The target is a cysteine-rich CPCC domain-containing protein from Streptomyces.

Target sequence: MSDRYPCPCCGHRVLDAMPGSYEICPVCFWEDDGVQFRWPTMPGGANQISLIEAQRNYQDFGACDQHGRRYVRPPAEDEPLAPAWRPIDLTRDSFEDWSAEDRVPWPEDRSVLCWWLPTFWRRDHP

Starting binder sequence: SRLVEELINIVRELIDSFTQKDAKEIVKTALASGSEVGIQVIQRVLKEFGDNDYILKMFRGALKAAIKDPKESEENKALAQEMLNILQ

The two are predicted to dock like this:
């Protein structure tokens, strides 16, 4: 029960693994594409829209995109919003440019990619 | 009866409640059973459920998860990639 991870789009504890697992969230229908997790402004991938847009959509109409509205359900009682999770805030959370030629290698500790955790590697990064 | 028919019957029986966990279990069983079973399962999924966007998305997601899973063998990852290509 307490071993579940928050969906990057809606924040509900529905994932059985750290983000990047390709699990599909039953609450908002976001597919957990690790590339779109690391580069949340990138459209295209497992989801046609970017993670940031999907987060706005969930707040606006309860699903990651219009297609997902048919398949979502409210979070179950054992799927609470993770306490520390919040949507991305680009004034606090910095992300790599997904079009850049130079890329930092994938981190061994994937918690550094989680913007809602104190381990986030690019907080307040210019 | 063949394992392929058994796996496809699971999709039919669960059609109204089908989850990605169900797809992952089917994919893992198919991968463990070899290339012939894996390919036939996905061909049958496409043939029987090809107009069901939800079912196809569940299987694509399960295959992508298998491809990146560090616990999967390279042989199984290659087969999962072949299966994913069929669904594209």
């Amino acid at each position: 029960m307490s071993d579940r991870y928050p969906c990057p789009c809606c924040g509900h504890r529905v994932l059985d693994a750290m983000p990047g697992s390709y699990e599909i969230c039953p609450v908002c229908f976001w597919e957990d594409d690790g590339v779109q997790f690391r580069w949340p402004t990138m459209p295209g991938g497992a989801n046609q829209i970017s993670l940031i847009e999907a987060q706005r959509n969930y707040q606006d109409f309860g699903a990651c995109d219009q297609h997902g509205r048919r398949y979502v359900r409210p979070p179950a009682e054992d799927e609470p919003l993770a306490p520390a999770w919040r949507p991305i805030d680009l004034t606090r959370d910095s992300f790599e440019d997904w079009s850049a030629e130079d890329r930092v290698p994938w981190p061994e500790d994937r918690s550094v990619l989680c913007w809602w955790l104190p381990t986030f590697w690019r907080r307040d990064h210019p | 009866s063949r394992l392929v028919e058994e796996l496809i019957n699971i999709v039919r029986e669960l059609i109204d409640s089908f989850t990605q966990k169900d797809a992952k279990e089917i994919v893992k069983t198919a991968l463990a059973s070899g290339s012939e079973v894996g390919i036939q399962v996905i061909q049958r999924v496409l043939k029987e459920f090809g107009d069901n966007d939800y079912i196809l998305k569940m299987f694509r997601g399960a295959l992508k998860a298998a491809i990146k899973d560090p616990k999967e063998s390279e042989e199984n990852k290659a087969l999962a990639q072949e299966m994913l290509n069929i669904l594209q």

All structures and binding effects described here are predicted by computer, and none has been measured in a laboratory.

## Candidate 1

Problem: The starting binder is the first parent sequence. What happens when its helix 4 receives the swaps M58Q and K64Y?

Solution: Predicted binding is greatly reduced, so the parent stays. In the parent, M58 rests against target I24 and F29, while K64 lies against target Y22 and forms a salt bridge with target E31. The candidate cannot be placed reliably on the target, plausibly because glutamine is too polar for that hydrophobic patch and tyrosine lacks the positive charge.

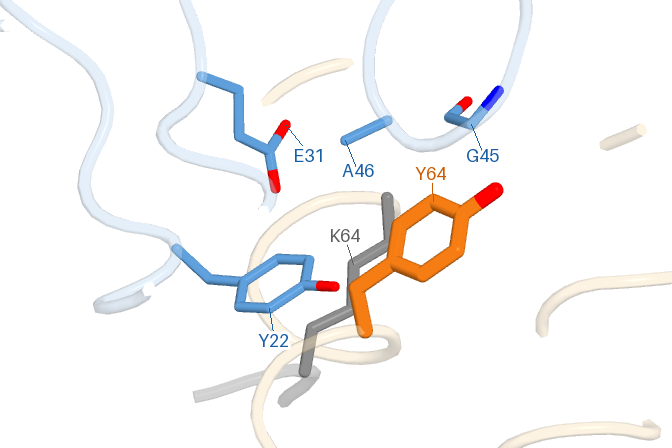
K64Y is shown with the old side chain in gray, the new one in orange, and target Y22, E31, G45 and A46 in blue. Only one of the repeated predictions is pictured each time, with dashes for its possible hydrogen bonds; the text counts only contacts that most of the models share.

## Candidate 2

Problem: How do K64R and K68M, both in helix 4, affect the binder?

Solution: They are predicted to boost binding greatly, and this becomes the parent sequence. R64 keeps the contact with target Y22 and the salt bridge to target E31, and its larger side chain also reaches target A46. M68 stays against target Y22 but gives up lysine's hydrogen bond to the backbone of target G20. Either swap could supply the gain.

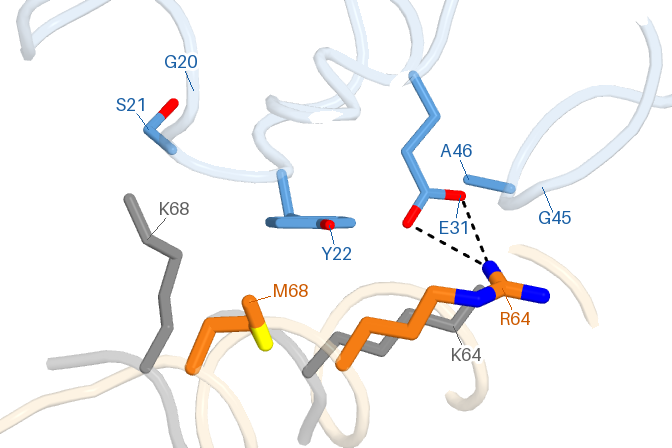
K64R and K68M appear with target G20, Y22, E31 and A46.

## Candidate 3

Problem: What follows from Q20F in helix 2 and K57E in helix 4?

Solution: This candidate is expected to be a much weaker binder and is set aside. The parent's Q20 hydrogen-bonds to the backbone of target Y22 and I24, and its K57 lies across target I24 and F29 while pairing with E31. No dependable complex emerges. Phenylalanine's side chain cannot make those hydrogen bonds, and glutamate probably repels target E31.

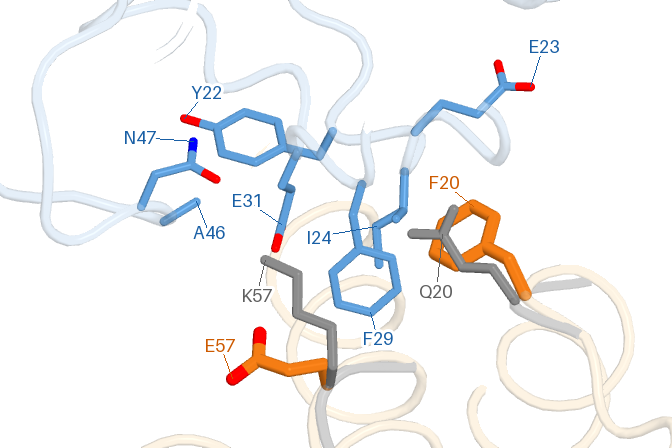
Q20F and K57E are overlaid on the parent's pose, beside target Y22, I24, F29 and E31.

## Candidate 4

Problem: How does the binder respond to Y54L and K57Q in helix 4?

Solution: Predicted binding is reduced, and the parent is kept. L54 retains tyrosine's contacts with target F29 and Y71. Q57 still meets target I24 and F29, but the salt bridge to E31 is gone. Binder Q20 and M58 also lose contacts. New links from binder K24 to target E23 and from binder D53 to target H67 apparently cannot compensate.

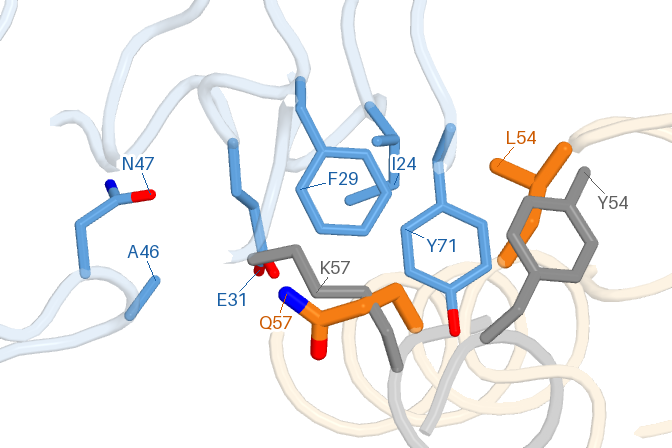
Y54L and K57Q are drawn with target I24, F29, E31 and Y71.

## Candidate 5

Problem: D53V and K57L replace two charges in helix 4 with hydrophobic groups. What is the effect?

Solution: The pair is predicted to diminish binding sharply and is dropped. The parent's D53 only grazes target Y71, whereas K57 engages target I24, F29 and E31. Removing lysine's salt bridge seems the likelier cause, though the modelled complex is too uncertain to confirm it.

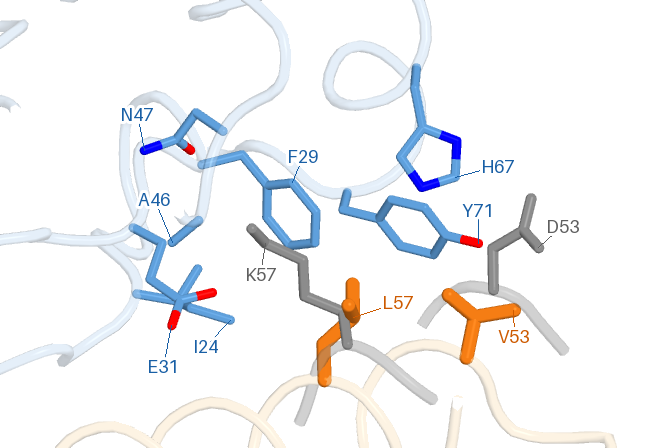
D53V and K57L are shown near target I24, F29, E31, H67 and Y71.

## Candidate 6

Problem: What do M58I and R64N in helix 4 do?

Solution: A weaker binder is expected, so the parent remains. Branched I58 only brushes target I24 and E31, where methionine sat against I24 and F29. Short, neutral N64 loses the salt bridge to target E31, instead hydrogen-bonding to target D33 and touching G45. The whole binder shifts, and despite some new packing, its Q20 loses the hydrogen bonds to the target backbone.

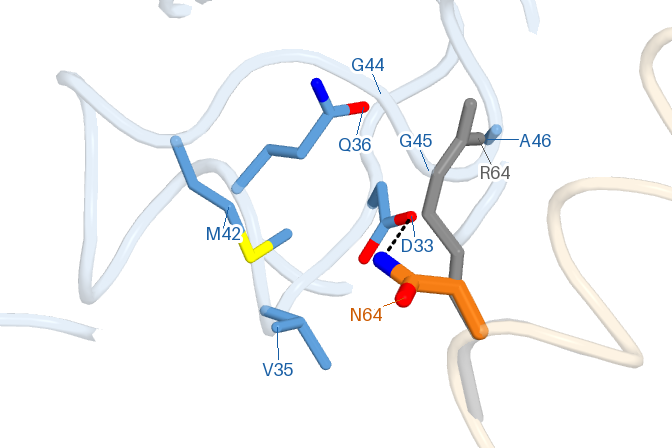
R64N is shown with the old binder overlaid on the new pose, near target D33, G45 and A46.

## Candidate 7

Problem: What results from combining Y54Q and K57R in helix 4?

Solution: Predicted binding is much reduced, and neither swap is kept. No reliable binding arrangement is found. Glutamine removes the ring that lay against target F29 and Y71, which may be enough to explain the loss. Arginine preserves the charge that pairs with target E31, but its broader tip may fit less well than lysine beside target I24 and F29.

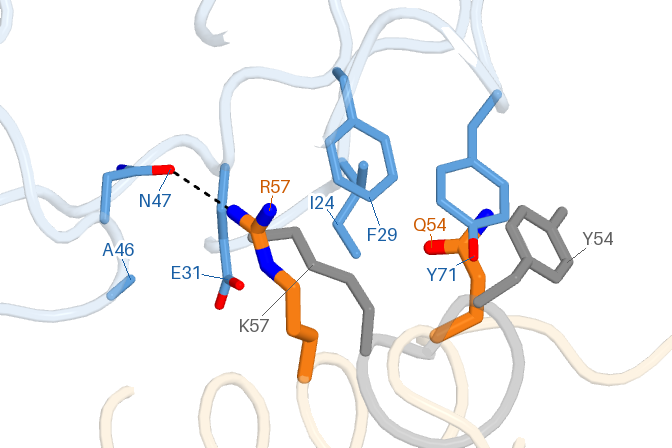
Y54Q and K57R appear with target I24, F29, E31 and Y71.

## Candidate 8

Problem: How does the binder fare with M68H in helix 4 and E72L in the following loop?

Solution: Predicted binding is improved, making this the new parent sequence. Like methionine, H68 sits against target Y22, but its polar ring also forms a hydrogen bond with that residue. Binder position 72 has no lasting target contact before or after the swap. Histidine is therefore the likelier contributor, although it is not tested alone.

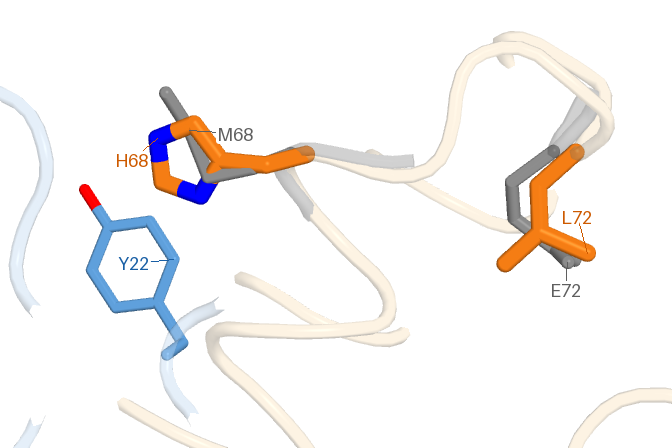
M68H and E72L are drawn with target Y22.

## Candidate 9

Problem: What changes with D53N and A65L in helix 4?

Solution: These swaps are predicted to diminish binding greatly and are left behind. N53 touches target H67 just as aspartate does. The small A65 merely skims target S21 and Y22, while L65 presses against Y22. Binder H68 loses its hydrogen bond to that tyrosine, and R64 its packing against target E31, so leucine may be crowding its neighbors.

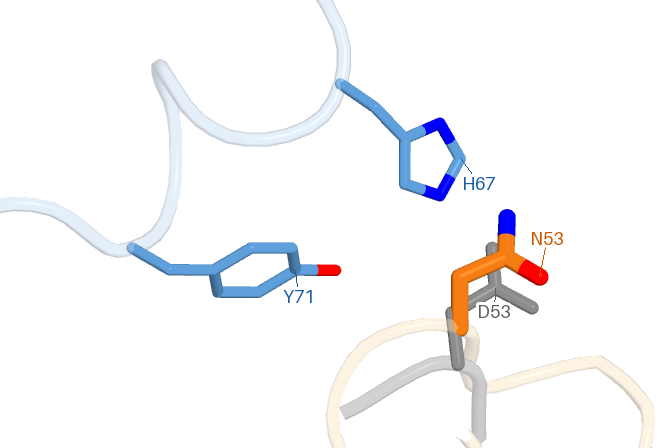
D53N is shown beside target H67 and Y71.

## Candidate 10

Problem: What is the effect of L56M and G61A in helix 4?

Solution: Predicted binding is essentially unchanged, and the parent stays. Binder position 56 makes no persistent target contact with either side chain. G61 lies just within reach of target Y22, I24 and E31, and alanine's methyl group makes firmer contact with I24 and E31. Binder Q20 loses its packing against target I24, perhaps cancelling any benefit.

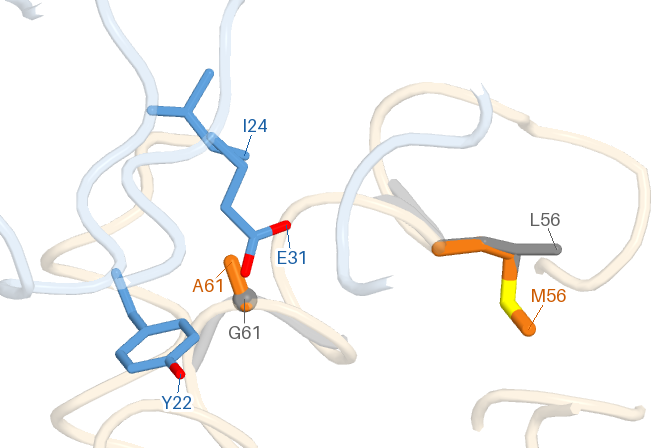
G61A and L56M appear with target Y22, I24 and E31.

## Candidate 11

Problem: How do Y54F and G61R in helix 4 compare with the parent?

Solution: The candidate is expected to be a far weaker binder and is discarded. Its position on the target is uncertain. Phenylalanine retains a ring suited to target F29 and Y71, so suspicion falls mainly on arginine, which may not fit where glycine approaches target Y22, I24 and E31.

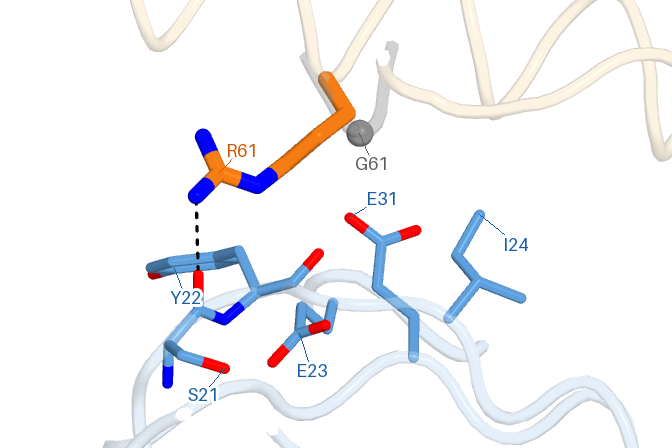
G61R is drawn with target S21, Y22, E23, I24 and E31.

## Candidate 12

Problem: What happens when adjacent helix 4 positions receive R64Q and A65G?

Solution: Predicted binding is sharply reduced, so the parent continues. Q64 still touches target Y22 but loses target A46 and the salt bridge to E31. Binder H68 also loses its hydrogen bond to target Y22. G65, like alanine, hardly meets the target, though glycine may make the helix less stable.

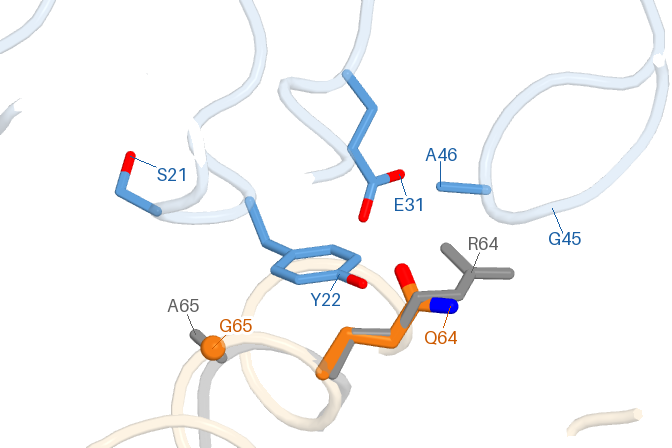
R64Q and A65G are shown near target S21, Y22, E31 and A46.

## Candidate 13

Problem: What do D53P and Y54F do near the start of helix 4?

Solution: They are predicted to diminish binding and are not retained. P53 gives up aspartate's contact with target H67 and only grazes Y71, while binder R64 loses its packing against target E31. F54 preserves the contacts with target F29 and Y71. That points toward proline, although a cost from removing tyrosine's hydroxyl cannot be excluded.

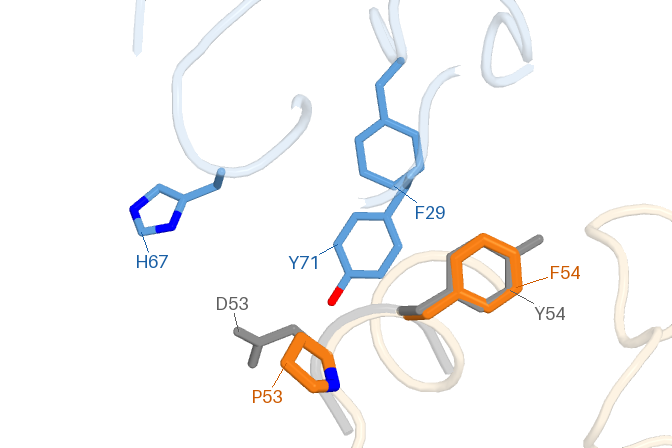
D53P and Y54F appear with target F29, H67 and Y71.

## Candidate 14

Problem: How does G61A in helix 4 behave alongside the loop swap N52D?

Solution: Predicted binding stays about level, and the parent is retained. Neither asparagine nor aspartate at binder position 52 holds a target contact. A61 again settles against target I24 and E31, but binder Q20 and R64 lose packing against those same residues, and H68 loses its hydrogen bond to target Y22. The gains and losses may balance.

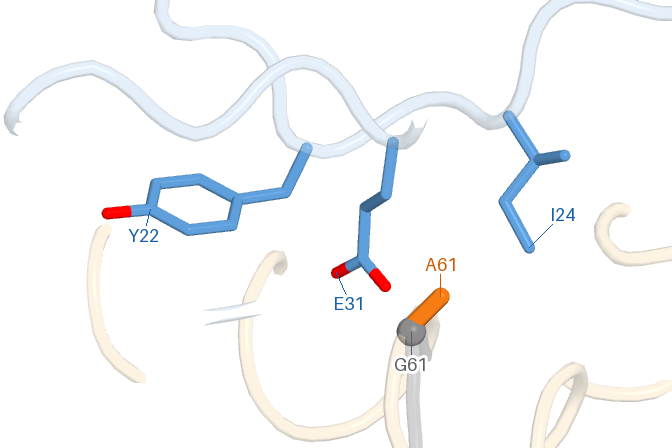
G61A is shown beside target Y22, I24 and E31.

## Candidate 15

Problem: What comes of G61H and R64I in helix 4?

Solution: A much weaker binder is expected, and both swaps are dropped. With no trustworthy complex to inspect, the explanation rests on the parent's contacts. Isoleucine cannot replace arginine's salt bridge to target E31, and histidine probably needs more room than glycine has beside target Y22 and I24.

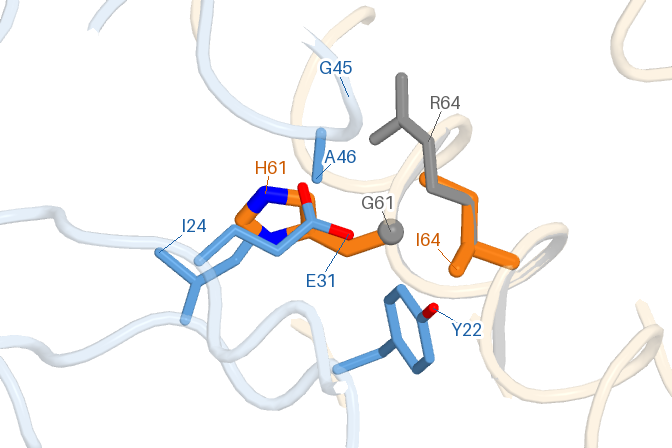
G61H and R64I are overlaid on the parent's pose, with target Y22, I24, E31 and A46.

## Candidate 16

Problem: How does the binder respond to D53A and M58L in helix 4?

Solution: Predicted binding is greatly reduced, leaving the parent in place. A53 has only glancing contact with target H67 and Y71. L58 loses target F29 and scarcely reaches I24, and binder K57 loses its salt bridge to target E31. Leucine is hydrophobic too, so methionine's flexible, unbranched shape may matter here.

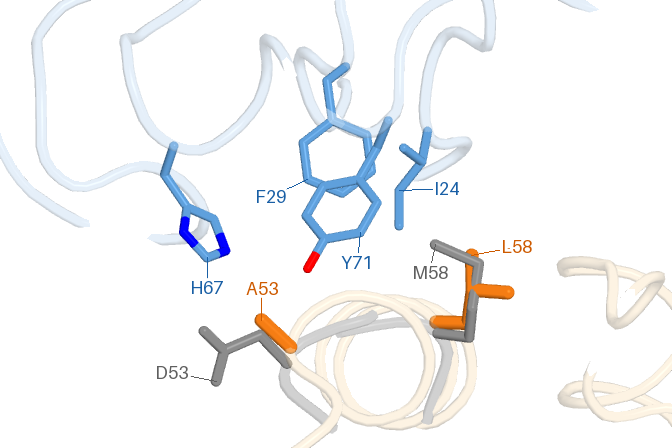
D53A and M58L are drawn with target I24, F29, H67 and Y71.

## Candidate 17

Problem: What follows from E25Q in helix 2 and M58Q in helix 4?

Solution: The combination is predicted to diminish binding greatly and is set aside. Binder position 25 has no stable target contact in either form. Q58 only brushes target I24 and F29, where methionine sits firmly, so the loss of hydrophobic packing is the likeliest explanation.

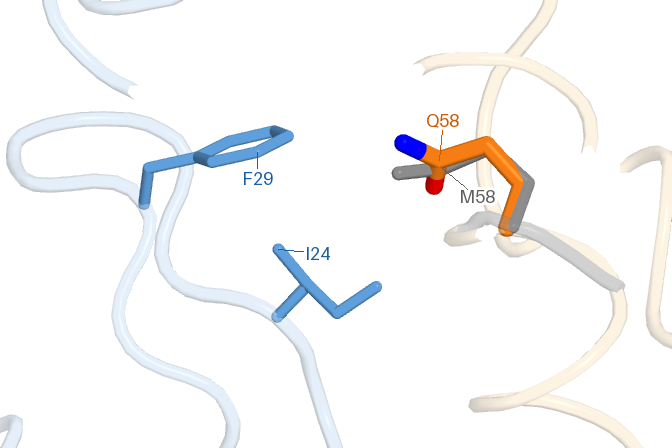
M58Q appears beside target I24 and F29.

## Candidate 18

Problem: What happens when G61A in helix 4 is paired with A78R in helix 5?

Solution: Predicted binding is about unchanged, so neither swap is adopted. Binder position 78 makes no regular target contact as alanine or arginine. A61 rests against target I24, while binder Q20 loses packing there and R64 loses packing against target E31. Alanine again seems to trade contacts without a net gain.

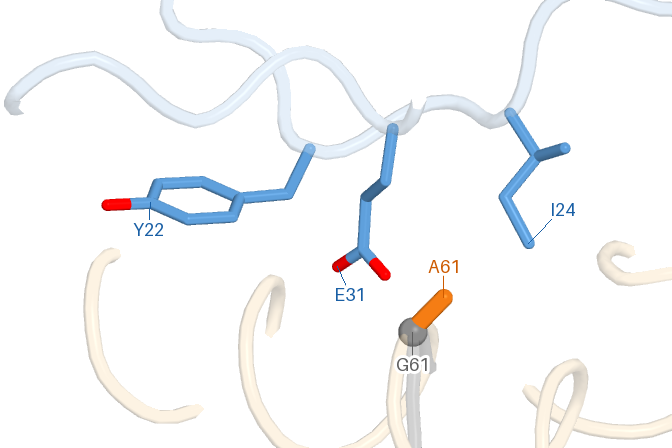
G61A is drawn with target Y22, I24 and E31.

## Candidate 19

Problem: What is the effect of Q20L in helix 2 with K57Y in helix 4?

Solution: This is expected to be a far weaker binder, and the parent stands. No convincing complex is modelled. Leucine cannot reproduce glutamine's hydrogen bonds to the backbone of target Y22 and I24, and tyrosine cannot form lysine's salt bridge to target E31. Extra hydrophobic surface appears to be a poor substitute.

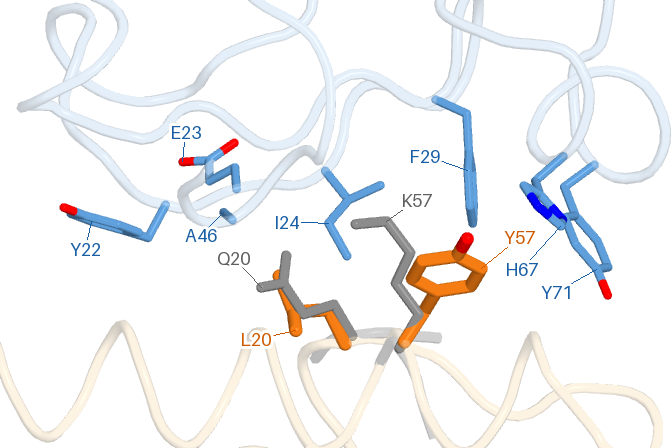
Q20L and K57Y are shown near target Y22, E23, I24, F29 and Y71.

## What the target favors

The best design overall is candidate 8, which carries K64R, K68H and E72L relative to the start and is expected to be a much stronger binder.

Its sequence: SRLVEELINIVRELIDSFTQKDAKEIVKTALASGSEVGIQVIQRVLKEFGDNDYILKMFRGALRAAIHDPKLSEENKALAQEMLNILQ

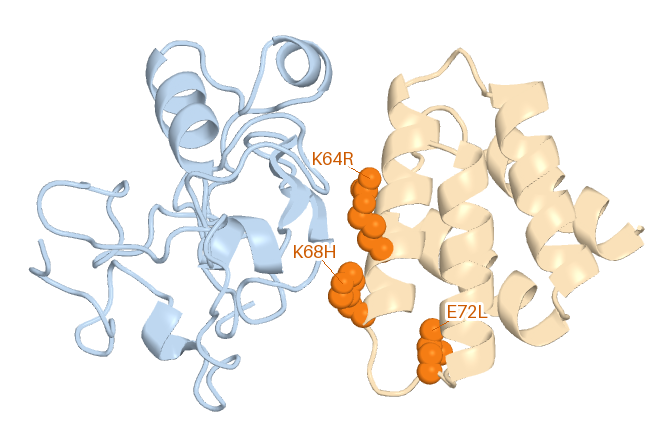
The whole final complex is shown with the target in pale blue, the binder in pale orange, and side chains that differ from the start as orange spheres.

The predictions favor an interface carried mostly by binder helix 4. An aromatic Y54 covers target F29 and Y71, and a flexible, hydrophobic M58 covers target I24 and F29. Binder K57 and R64 both bring positive charge to target E31 while packing against nearby residues. Binder H68 offers target Y22 packing and a hydrogen bond, and D53 rests against target H67. From helix 2, the amide of Q20 hydrogen-bonds to the target backbone at Y22 and I24.

The predictions also favor small residues where the helix approaches the target, with glycine or alanine at binder position 61 and alanine at 65. They argue against bulk at those sites, removing the positive charge at 57 or 64, polar or branched replacements for M58, and hydrophobic replacements for Q20. Every candidate that alters D53 or Y54 also has reduced predicted binding. Because the swaps come in pairs, each preference at a single position remains an inference.